Design review of a minibinder against Rhodospirillales thermostable hemolysin

Target, thermostable hemolysin from Rhodospirillales (possibly a single domain): MGTDRSRTEELIRGRFRKSYGADLHTLMPRLFTMADGDGQLVCAFGLREAAKERLYMEQYLDQPVESVIAERACRSVDRSQVIEVGNLASMPGNARSLIVTLTRYLYNADFHWVVFTGVTALRAAFSRLGLQPMILAAAEPSRLEPADLAKWGDYFTAAPQVMAGDIRNGYRMLEATASSGPVSWR

Starting binder, 66 residues: MRVRPRAPDRGLYEVELDGVTFYVVRPSPRRVFVLVEVEADQPRSPLERVLRHAREVARRVLRLLR

The binder's fourth strand pairs, backbone to backbone, with the target strand running through Leu31, Thr33 and Ala35. On one side, the binder's other strands meet a target helix bearing Ser97, Thr101, Arg104, Tyr105 and Asn108. On the other, its helix reaches target Asp4, Arg7 and the loop around Gly37. All structures and outcomes here are computed, and none comes from an assay. Each variant is compared with its parent, the best design up to that point.

1. All told, the p.Pro8Leu + p.Val25Ser variant is predicted to bind more strongly. In the binder's first strand, Pro8 has no steady contact, whereas Leu8 rests against target Asn108, and neighbouring Asp9 gains a hydrogen bond to that residue. In the third strand, Ser25 keeps valine's contact with target Thr101 and adds a hydrogen bond, a natural match between hydroxyl groups. Either change could account for the gain, and both are carried forward.

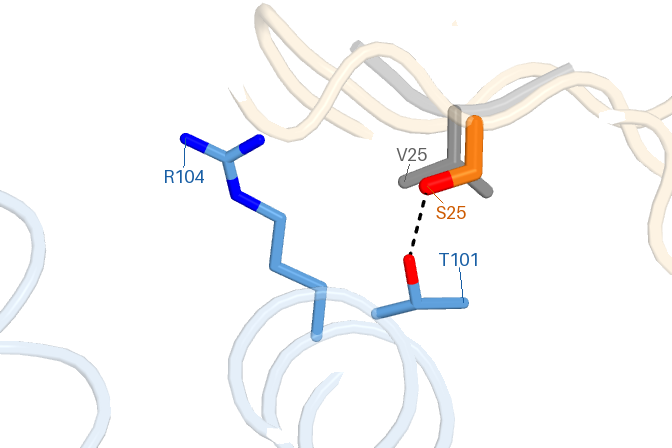
Close-up of p.Val25Ser with target Thr101 and Arg104, showing the old side chain in gray, the new one in orange and target residues in blue. Throughout, dashed lines are the polar contacts of just the one model drawn; the text follows the consensus of the predictions, so the two can differ.

2. Judged against the parent, p.Arg26Ile + p.Phe33Val confers no clear change in predicted binding. Binder position 26 keeps its backbone hydrogen bond to target Arg104, and isoleucine adds contact with Trp185. In the pairing strand, Phe33 spans target Met34, Ala35, Asp36, Val42 and Ser97, while the smaller valine reaches only Met34. Gain and loss may cancel, and the parent stays.

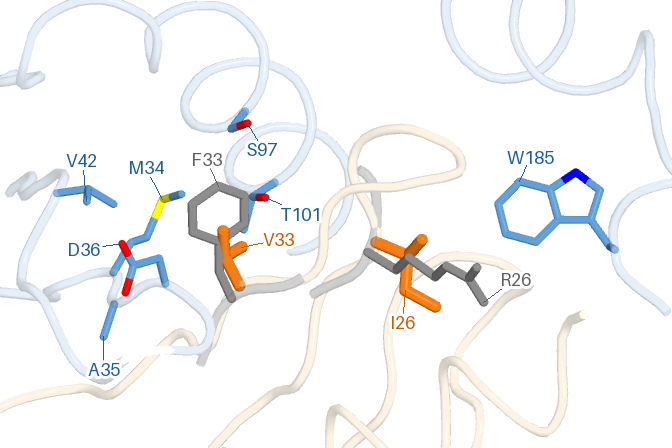
Close-up of p.Arg26Ile + p.Phe33Val with target residues including Met34, Val42, Ser97 and Trp185.

3. With p.Val36Leu, the binder is expected to hold the target about as strongly. Both residues pair with target Thr33 through the backbone, which needs no particular side chain. Binder Glu37 gains packing against target Arg30, but the binder's helix loses its contact with Leu41 and its backbone bond to Gly37. The change is not kept here.

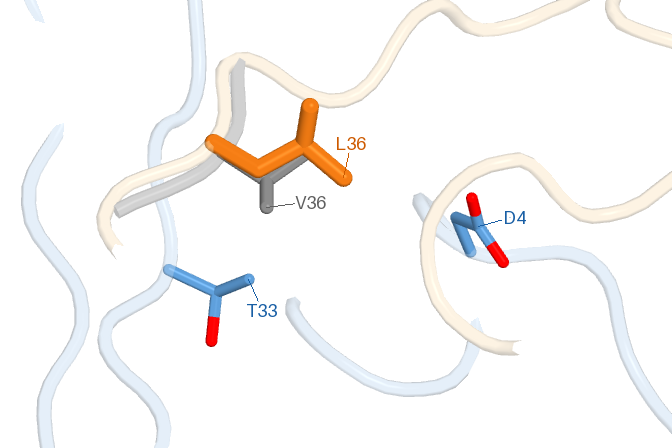
Close-up of p.Val36Leu with target Asp4 and Thr33.

4. Next to the parent, the p.Pro46Ala variant binds about equally well in the model. Proline and alanine alike only graze target Asp4 from the start of the binder's helix, so there seems little to gain or lose. Pro46 remains.

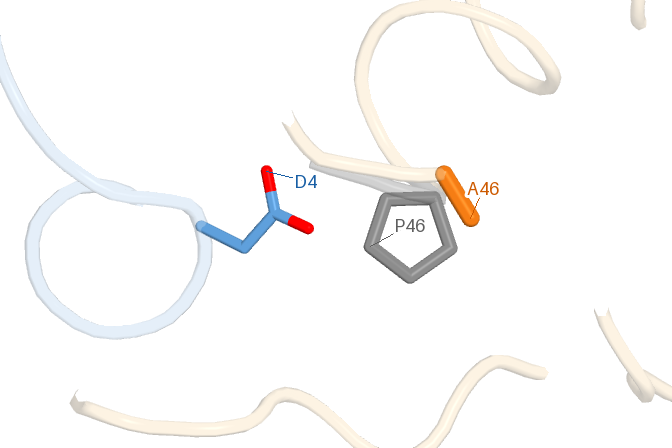
Close-up of p.Pro46Ala with target Asp4.

5. Carrying p.Arg31Glu, the modelled complex appears about as stable as the parent's. At the start of the pairing strand, binder Arg31 hydrogen-bonds to target Asn94. Glutamate instead forms a salt bridge with Arg96 and a hydrogen bond to Ser97. These polar contacts may be of similar worth, since water competes for both kinds. The change is dropped.

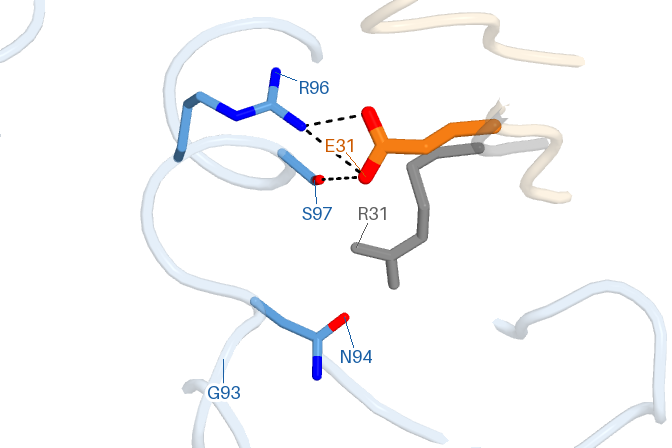
Close-up of p.Arg31Glu with target Gly93, Asn94, Arg96 and Ser97.

6. Overall, the p.Pro27Leu + p.Val34Leu variant has stronger predicted binding. Binder Leu27 lies against target Ser97 and Val100 as proline does, and Leu34 retains the backbone pairing with Ala35. The differences arise elsewhere: binder Ser25 and the backbone of Gly11 gain hydrogen bonds to target Arg104, while Arg31 loses its bond to Asn94. The binder may seat better on the target helix, though neither change can be credited alone. This variant becomes the parent.

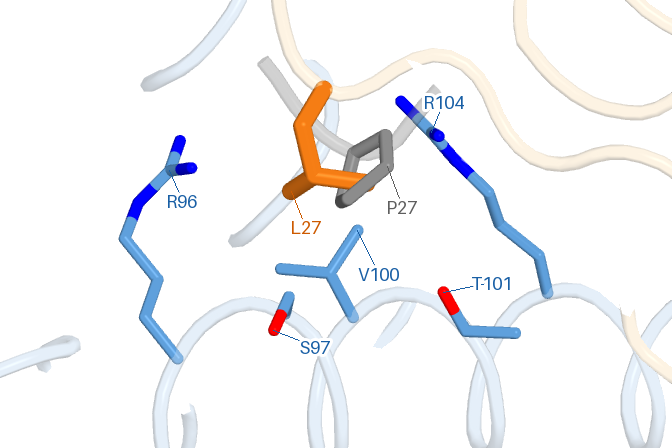
Close-up of p.Pro27Leu with target residues including Ser97, Val100 and Arg104.

7. Against the new parent, p.Glu39Tyr + p.Ala40Ile leaves predicted binding essentially unchanged. Both positions lie in the binder loop after the pairing strand, and both barely reach target Arg5. Tyrosine comes no closer to a real contact, while isoleucine does pack against the arginine. That extra packing brings no evident benefit, and neither change is kept.

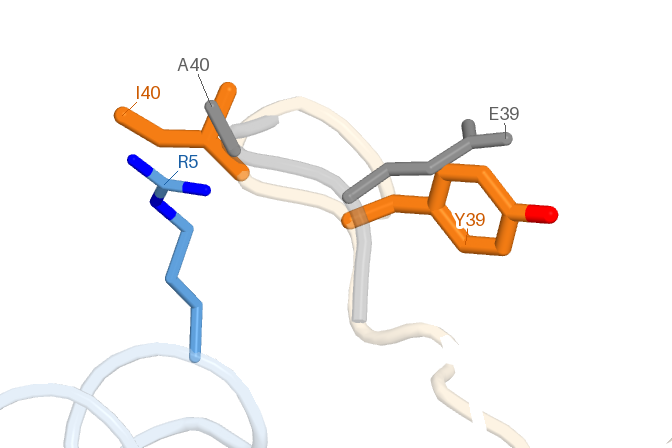
Close-up of p.Glu39Tyr + p.Ala40Ile with target Arg5.

8. If the binder takes p.Ser25Asp, it is predicted to bind less strongly. Aspartate keeps the hydrogen bond to target Thr101 and replaces serine's bond to Arg104 with a salt bridge. However, binder Gly11 and Leu12 lose their hold on Arg104, although the Arg10 backbone picks it up, and Leu8 leaves Asn108. This rearrangement, along with the cost of stripping water from a charge, may outweigh the ion pair. Ser25 stays.

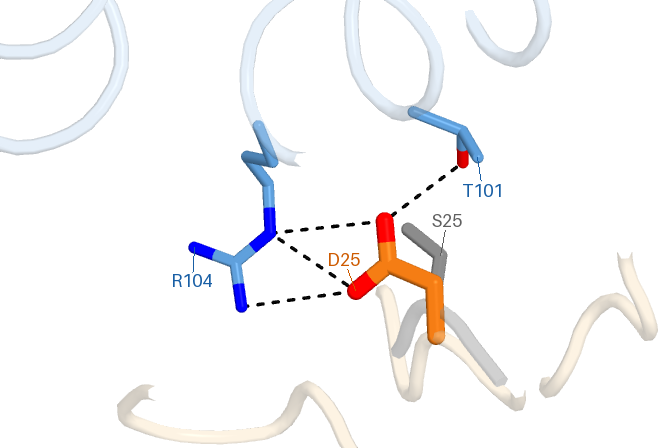
Close-up of p.Ser25Asp with target Thr101 and Arg104.

9. Beside the parent, the p.Ser25Thr + p.Ser45Gly variant is modelled as binding about equally well. Binder Thr25 still touches target Thr101 and bonds to Arg104, but the hydrogen bond to Thr101 goes, as does Leu8's contact with Asn108. In the loop before the binder's helix, Gly45 makes a backbone bond to target Asp4, which serine only brushes in this parent. A small neutral hydroxyl side chain seems acceptable at 25, but neither change is adopted.

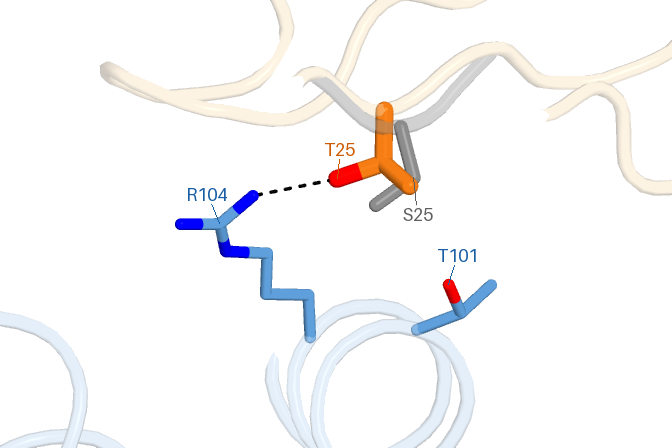
Close-up of p.Ser25Thr with target Thr101 and Arg104.

10. With p.Leu12Phe, the predicted complex appears about as stable as before. In the binder's second strand, Leu12 lies against target Arg104 and Asn108, and the larger ring extends this to Tyr105. The added aromatic contact gives no clear advantage, so leucine is retained.

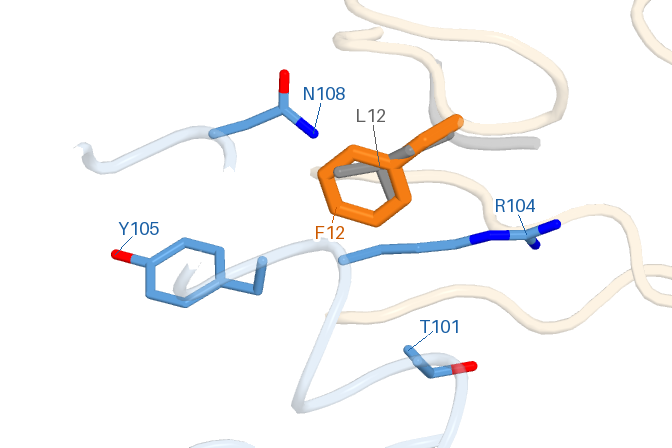
Close-up of p.Leu12Phe with target Thr101, Arg104, Tyr105 and Asn108.

11. On balance, the p.Glu48Val variant is predicted to bind no differently. Glu48, in the binder's helix, forms a salt bridge with target Arg7, whereas valine scarcely touches Arg7 or Asp4. The bridge therefore seems to contribute little. The parent is unchanged.

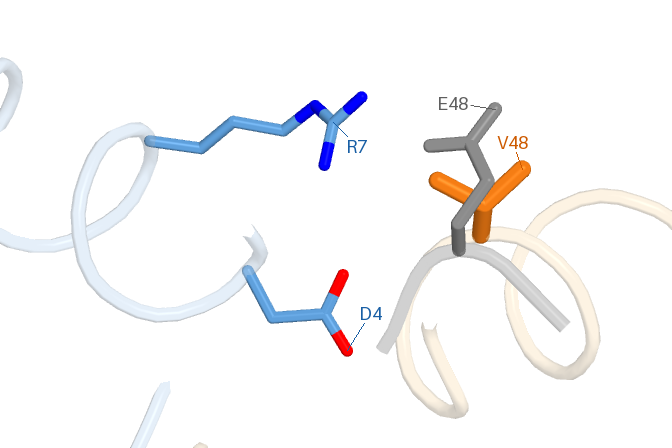
Close-up of p.Glu48Val with target Asp4 and Arg7.

12. Compared with the parent, p.Leu12Gln + p.Val32Tyr confers diminished predicted binding. Binder Gln12 stays against target Arg104 and hydrogen-bonds to Asn108 and Tyr171, while binder Asp9 loses its contacts with both, so the new bonds may merely replace old ones. In the pairing strand, Tyr32 leans on target Gly37 but lacks valine's backbone bond to it. Either effect could be responsible, and both changes are discarded.

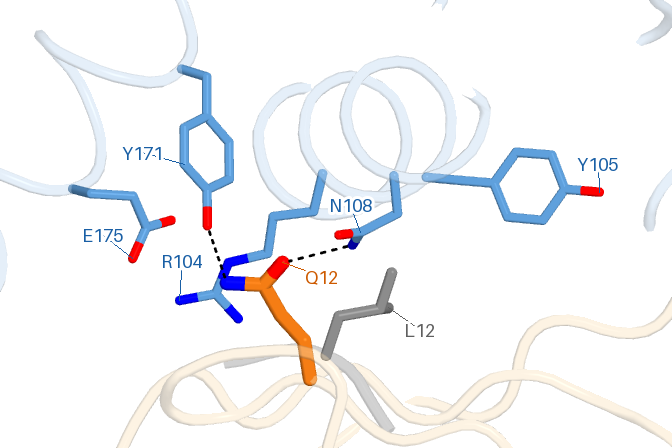
Close-up of p.Leu12Gln with target residues including Arg104, Asn108 and Tyr171.

13. When p.Val36Leu is made in the present parent, the binder is expected to bind more strongly. The backbone pairing with target Thr33 is unchanged, but binder Leu35 gains contact with Met34, Glu37 packs against Arg30, and Glu39 forms a backbone bond with Arg5. The same change is neutral in variant 3, whose parent lacks Leu27 and Leu34, so its value appears to depend on that background. Leu36 is carried forward.

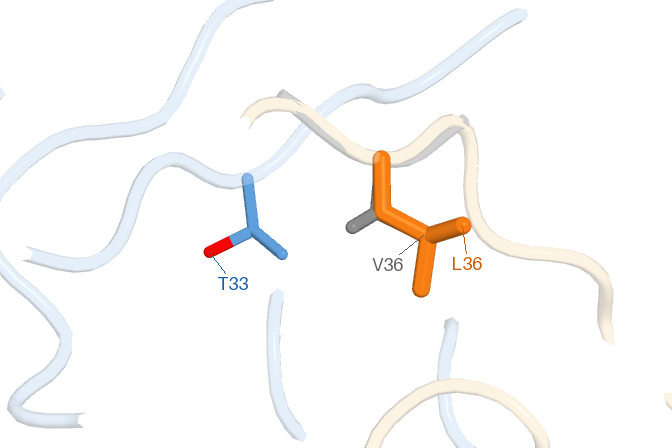
Close-up of p.Val36Leu with target Thr33.

14. Next to this parent, the p.Leu12Thr + p.Glu39Lys variant binds about equally well by prediction. Binder Thr12 barely reaches target Arg104 and Asn108, where leucine packs, and Lys39 loses the backbone bond to Arg5, only skimming the target. The contacts do not explain why these losses cost so little. Neither change is kept.

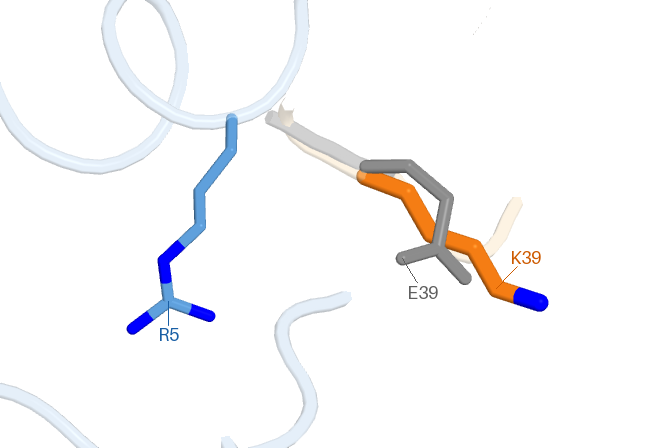
Close-up of p.Glu39Lys with target Arg5.

15. Carrying p.Arg31Leu + p.Leu51Asn, the modelled complex appears far less stable than the parent's. Binder Leu31 removes a like-charge approach to target Arg96 but hardly touches Ser97. In the binder's helix, Leu51 packs against target Gly39 and Leu41, whereas polar Asn51 only grazes Gly39. Binder Leu35, Glu39 and Ala40 also lose contacts. Since position 31 tolerates glutamate in an earlier parent, the loss of nonpolar packing at 51 is the likelier cause, though it is not tested alone. Both changes are rejected.

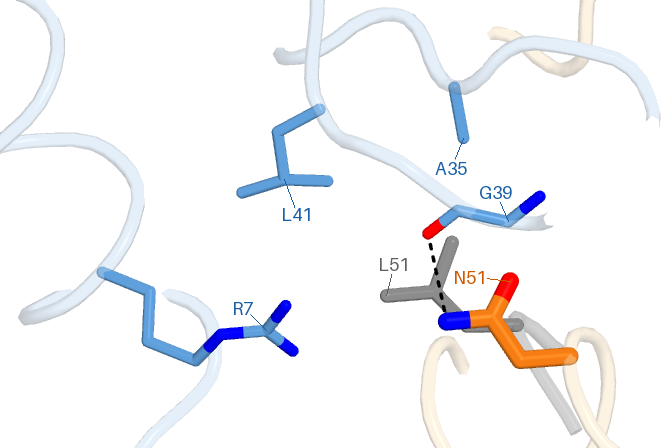
Close-up of p.Leu51Asn with target Arg7, Ala35, Gly39 and Leu41.

The best design is variant 13, which carries p.Pro8Leu + p.Val25Ser + p.Pro27Leu + p.Val34Leu + p.Val36Leu. It is predicted to bind far better than the starting binder, and its interface is modelled with confidence.

Final binder: MRVRPRALDRGLYEVELDGVTFYVSRLSPRRVFLLLEVEADQPRSPLERVLRHAREVARRVLRLLR

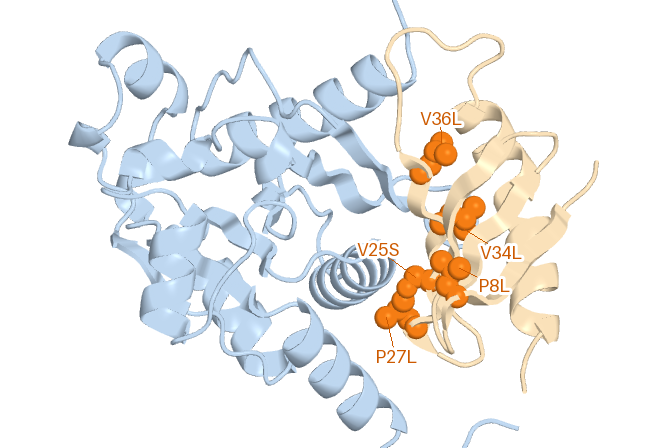
The whole final complex, with the target in pale blue, the binder in pale orange and side chains that differ from the start as orange spheres.

The predictions favor a binder whose positions 32, 34, 36 and 38 pair through the backbone with target Gly37, Ala35, Thr33 and Leu31. Between them, nonpolar Phe33 and Leu35 cover the surface around target Met34, Val42, Phe45 and Tyr105, although valine at 33 is tolerated alongside Ile26. Leucine at 36 is favored once Leu27 and Leu34 are present.

Against the target helix, the predictions favor a small neutral hydroxyl at binder position 25, facing Thr101 and Arg104, with Leu8 and Asp9 meeting Asn108. Leucine at 51, against target Leu41, is probably worth preserving. Binder positions 12, 39, 40, 45, 46 and 48 accept some substitutions with little predicted effect.

The changes to avoid are aspartate at 25, Gln12 with Tyr32, and above all Leu31 with Asn51. Neither new salt bridge improves predicted binding, so the models favor intact strand pairing and well-seated neutral side chains over added ion pairs.